# Mutating an antibody Fv against a Bacteroidota pyrophosphokinase

The target was 2-amino-4-hydroxy-6-hydroxymethyldihydropteridine pyrophosphokinase from Bacteroidota.

Target sequence: MDTHRCLLCMGSNSDGDLHLRHAREALTDAFPGIHFGMLMITDAVGSTYRSPFYNQLAVFSTDLPPEYIHRRCKKIEREEGRSREDKRTGIVKLDIDLLKYDRRILKKEDMKRDYILEGIKGM

Starting Fv, numbered sequentially along each chain: VH: EVQLVQSGAEVKKPGSSVKVSCKASGYTFTKYWMHWVRQAPGQGLEWIGEIDPKDDETKYNQKFKDRATLTVDKSTSTAYMELSSLRSEDTAVYYCARSESWISPKPFDVWGQGTLVTVSS VL: DIQMTQSPSSVSASVGDRVTITCKASQSVEILFAWYQQKPGKSPKLLIYKADTLESGVPSRFSDSGSGTDFTLTISSLQPEDFATYFCQQDNDYPLTFGGGTKVEIK

Every structure and binding outcome here was computed rather than measured.

## Step 1: Heavy Glu57Phe

Heavy Glu57, in CDR-H2, lay against target Arg5 and formed a salt bridge with it. Engineered into the starting Fv, Glu57Phe tightened predicted binding, and the mutant became the parent sequence.

The ring covered target Thr3 and Arg5, while heavy Asp55 gained a salt bridge to Arg5. The design probably benefited from broader packing while keeping the arginine's charge paired.

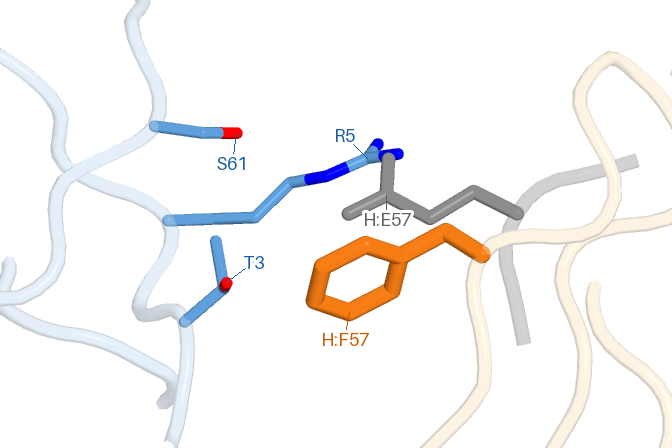
Heavy Glu57Phe with target Thr3, Arg5 and Ser61, showing the old side chain in gray, the new one in orange and target residues in blue. Dashes in these pictures mark polar contacts in a single prediction; the description keeps to bonds found in a majority of the models.

## Step 2: Heavy Glu50Tyr

Heavy Glu50, in CDR-H2, formed a salt bridge with target Arg103. Glu50Tyr appeared to impair predicted binding severely and was dropped.

The mutant could not be placed reliably on the target. Tyrosine removed a negative charge and may also have been too bulky here.

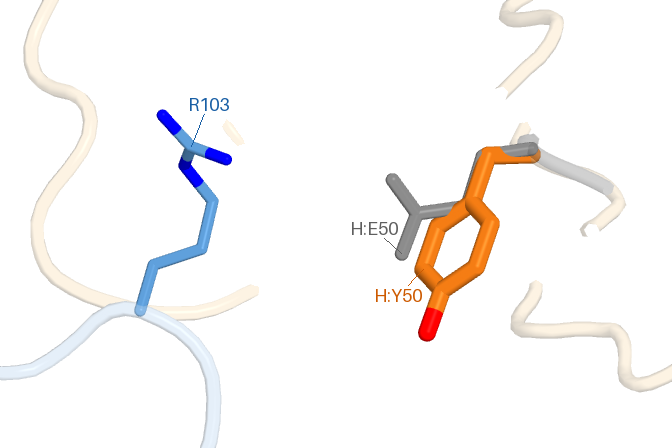
Heavy Glu50Tyr with target Arg103.

## Step 3: Heavy Phe57Glu, light Asp91Ser and Asn92Tyr

Heavy Phe57 covered target Thr3 and Arg5. In CDR-L3, light Asp91 paired with target Arg103, and light Asn92 held target Arg104 through packing and a backbone hydrogen bond. When the three mutations were introduced, predicted binding declined, so the parent sequence stood.

Glu57 regained its salt bridge, Ser91 only grazed Arg103, and Tyr92 kept the packing without the hydrogen bond. Undoing step 1 likely contributed, though the effects were not separated.

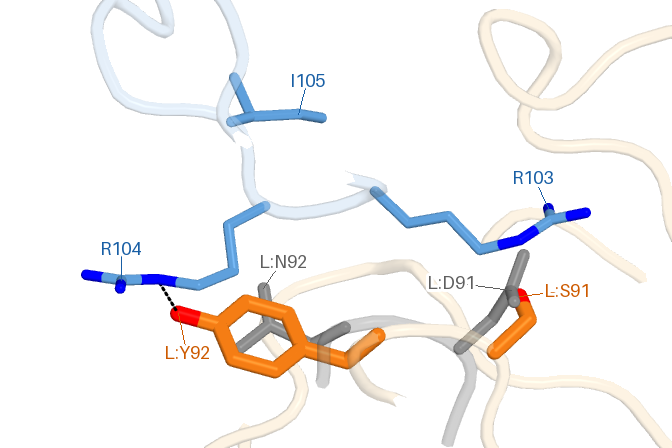
Light Asn92Tyr and Asp91Ser with target Arg103, Arg104 and Ile105.

## Step 4: Light Leu96Tyr

Light Leu96, in CDR-L3, scarcely reached target Arg103. Leu96Tyr probably left the modelled Fv binding just as tightly, and was not kept.

Tyrosine pressed against Arg103 and hydrogen-bonded to it, but the arginine lost its salt bridge with heavy Glu50. The gains and losses may have cancelled.

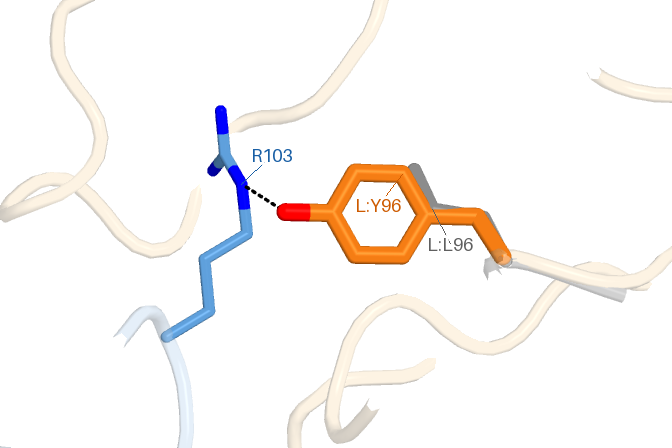
Light Leu96Tyr with target Arg103.

## Step 5: Heavy Ile103Val

Heavy Ile103, in CDR-H3, contacted target Leu7 and Ile120 and made a backbone hydrogen bond to target Lys100. Engineered into the parent sequence, Ile103Val preserved predicted binding but was not adopted.

Valine lost the hydrogen bond yet reached both hydrophobic partners, suggesting that a smaller branched side chain sufficed.

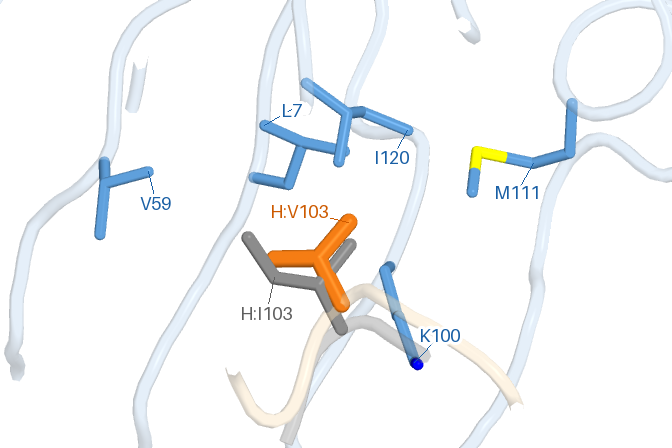
Heavy Ile103Val with target Leu7, Val59, Lys100, Met111 and Ile120.

## Step 6: Heavy Phe108Gln and light Asp91Ser

Heavy Phe108, in CDR-H3, had no lasting target contact, while light Asp91 paired with target Arg103. Together, the mutations appeared to improve predicted binding, and both entered the parent sequence.

Gln108 stayed off the target and Ser91 gave up the salt bridge. Elsewhere, heavy Lys59 gained one with target Asp102, and heavy Trp102 settled against target Arg103. These indirect changes may explain the gain, which could not be assigned to either mutation alone.

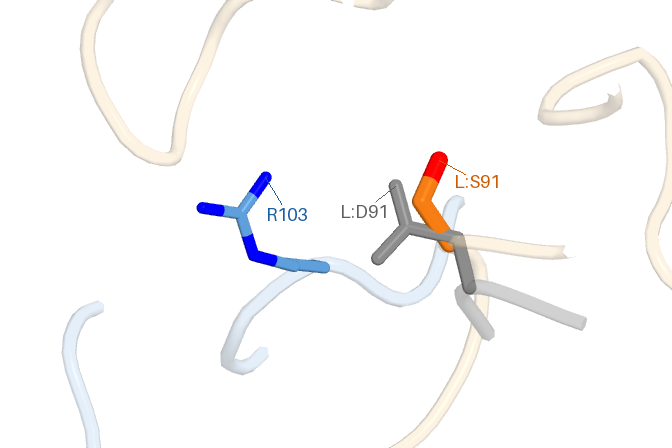
Light Asp91Ser with target Arg103.

## Step 7: Heavy Trp33Lys and Phe57Glu

Heavy Trp33, in CDR-H1, brushed target Arg5 and Arg103, and heavy Phe57 rested on target Thr3 and Arg5. When both mutations were introduced, predicted binding declined sharply, and neither was kept.

No dependable binding arrangement emerged. Placing lysine near two arginines may have added repulsion to the loss of Phe57's packing.

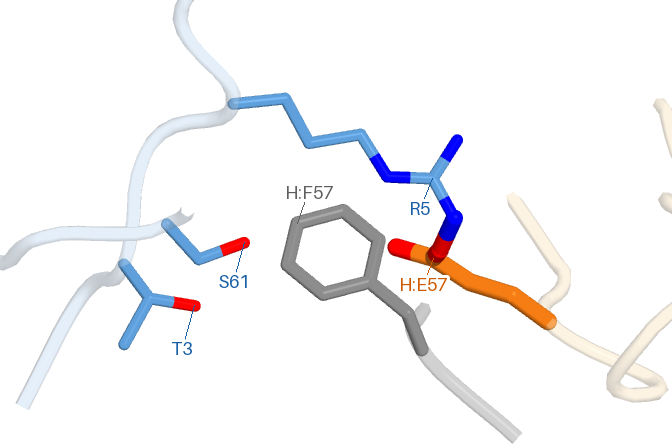
Heavy Phe57Glu with target Thr3, Arg5 and Ser61.

## Step 8: Heavy Pro105Leu and light Phe33Leu

Neither heavy Pro105, in CDR-H3, nor light Phe33, in CDR-L1, touched the target consistently. The pair probably left computed binding about as tight, and the parent sequence was retained.

Heavy Leu105 reached target Ile105 and Met111, while light Leu33 made no stable contact. Light Asn92 gained a hydrogen bond to the target Ile105 backbone, but heavy Ile103 lost its bond to target Lys100, possibly offsetting the gains.

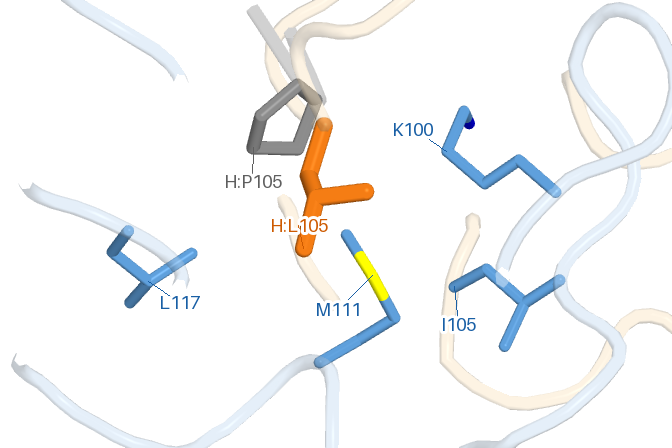
Heavy Pro105Leu with target Lys100, Ile105, Met111 and Leu117.

## Step 9: Heavy Pro105Leu

Heavy Pro105, which lacked a regular target partner, was next mutated alone. Engineered into the parent sequence, Pro105Leu preserved predicted binding and was set aside.

Leucine touched target Ile105, and the hydrogen-bond exchange of step 8 recurred, so that apparently even trade did not require light Phe33Leu.

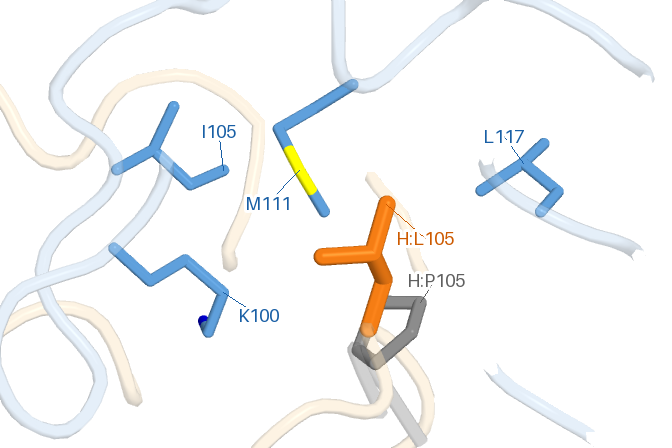
Heavy Pro105Leu with target Lys100, Ile105, Met111 and Leu117.

## Step 10: Heavy Asp56Gly and Pro105Leu

Like heavy Pro105, heavy Asp56 in CDR-H2 made no persistent target contact. The mutations appeared to have no effect on predicted binding and were not carried forward.

Leucine behaved as in step 9, and glycine found no partner. The acid at position 56 therefore seemed dispensable.

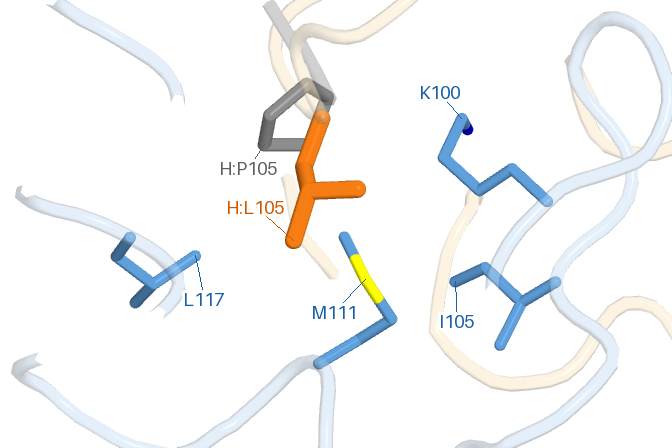
Heavy Pro105Leu with target Lys100, Ile105, Met111 and Leu117.

## Step 11: Heavy Phe57Asn, Ser101Asp and Gln108Phe

Heavy Phe57 covered target Thr3 and Arg5. In CDR-H3, heavy Ser101 skimmed target Arg103 and heavy Gln108 had no regular contact. When all three were replaced, predicted binding declined, and the variant was dropped.

Asn57 packed against and hydrogen-bonded to Arg5 but lost Thr3, while Asp101 and Phe108 added no contacts. Arg5 also lost its salt bridges with heavy Asp52 and Asp55, a plausible cause that could not be traced to one mutation.

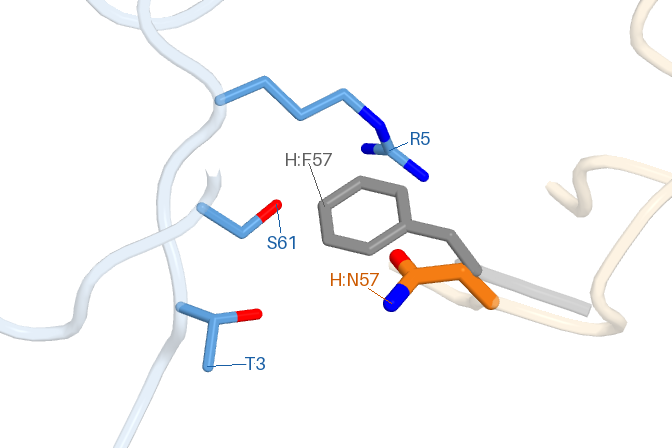
Heavy Phe57Asn with target Thr3, Arg5 and Ser61.

## Step 12: Heavy Asp55Asn, light Ser91Asp and Asn92Tyr

Heavy Asp55, in CDR-H2, paired with target Arg5. Light Ser91 grazed target Arg103, and light Asn92 bonded backbone to backbone with target Arg104. The mutations probably left the modelled Fv binding far less tightly, and were discarded.

Asp91 restored its salt bridge, but Asn55 hardly reached Arg5 and Tyr92 again lacked the backbone bond. Either loss could have contributed.

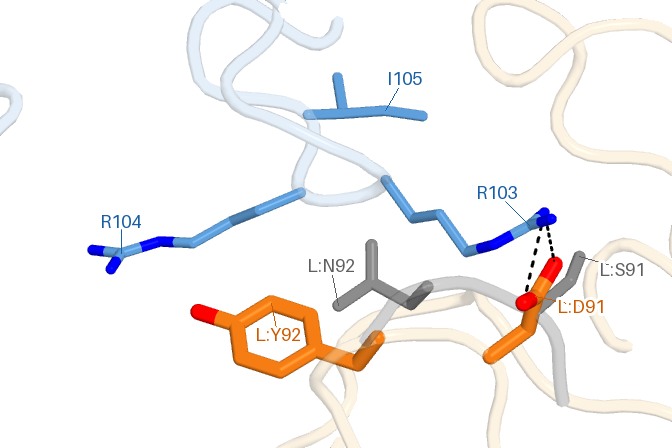
Light Asn92Tyr and Ser91Asp with target Arg103, Arg104 and Ile105.

## Step 13: Heavy Asp52Trp

Heavy Asp52, in CDR-H2, formed a salt bridge with target Arg5. Engineered into the parent sequence, Asp52Trp greatly loosened predicted binding and was rejected.

The complex could not be modelled with confidence. Exchanging a small acid for a large neutral ring presumably cost charge pairing and crowded the site.

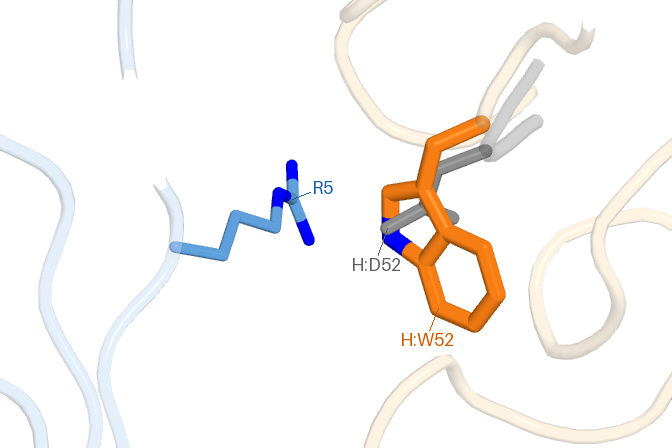
Heavy Asp52Trp with target Arg5.

## Step 14: Heavy Trp33Ile and Pro105Leu, light Phe33Leu

Heavy Trp33 lightly touched target Arg5 and Arg103, whereas heavy Pro105 and light Phe33 had no stable contacts. The combination appeared to improve predicted binding and became the parent sequence.

Heavy Ile33 still only brushed the arginines, heavy Leu105 met target Met111, and light Leu33 stayed off the target. Only Trp33Ile distinguished this variant from step 8, so it seemed responsible in this background, although its contacts did not explain why.

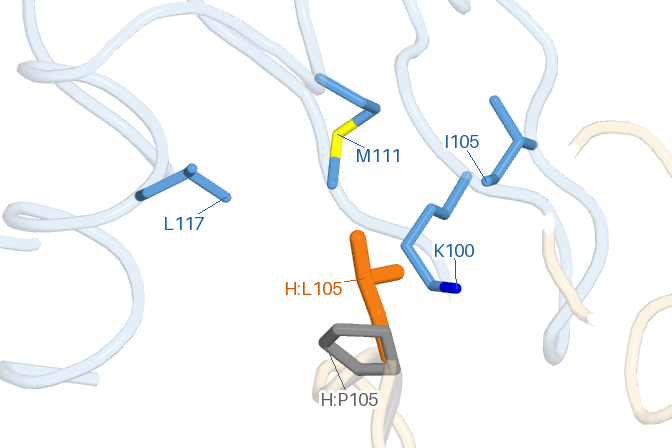
Heavy Pro105Leu with target Lys100, Ile105, Met111 and Leu117.

## Final design

Step 14 gave the best design, predicted to bind far better than the start. It carried heavy Trp33Ile, Glu57Phe, Pro105Leu and Phe108Gln, with light Phe33Leu and Asp91Ser.

Final sequence: VH: EVQLVQSGAEVKKPGSSVKVSCKASGYTFTKYIMHWVRQAPGQGLEWIGEIDPKDDFTKYNQKFKDRATLTVDKSTSTAYMELSSLRSEDTAVYYCARSESWISLKPQDVWGQGTLVTVSS VL: DIQMTQSPSSVSASVGDRVTITCKASQSVEILLAWYQQKPGKSPKLLIYKADTLESGVPSRFSDSGSGTDFTLTISSLQPEDFATYFCQQSNDYPLTFGGGTKVEIK

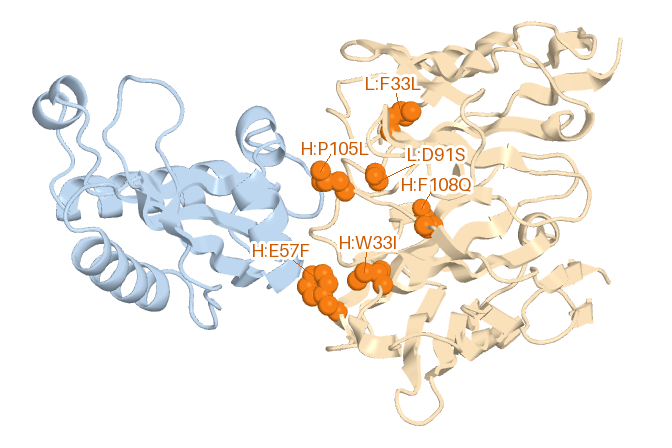
The final complex, with the target pale blue, the binder pale orange and side chains that differ from the start as orange spheres.

## What this target wants from a binder

The predictions favored acids facing the target's arginines: heavy Glu50 at Arg103, heavy Asp52 at Arg5 and, though never varied, light Asp93 at Arg104. More acid was not always better, since phenylalanine beat glutamate at heavy 57 and light Asp91 was expendable.

Hydrophobic residues carried much of the remaining modelled interface. Heavy Trp102, also never varied, spanned a target patch around Leu7 and Val59, heavy 103 accepted isoleucine or valine, and light Leu32 covered target Ile105. Polar support came from heavy Lys59 at target Thr3 and Asp102, light Tyr94 at target Arg103, and light Asn92 along the target backbone. In the final background, isoleucine was preferred to tryptophan at heavy 33.

The predictions argued against bulky aromatics at heavy 50 and 52. Heavy Lys33, Asn55 and Asn57 and light Tyr92 also warranted caution, though each was tested only alongside other mutations.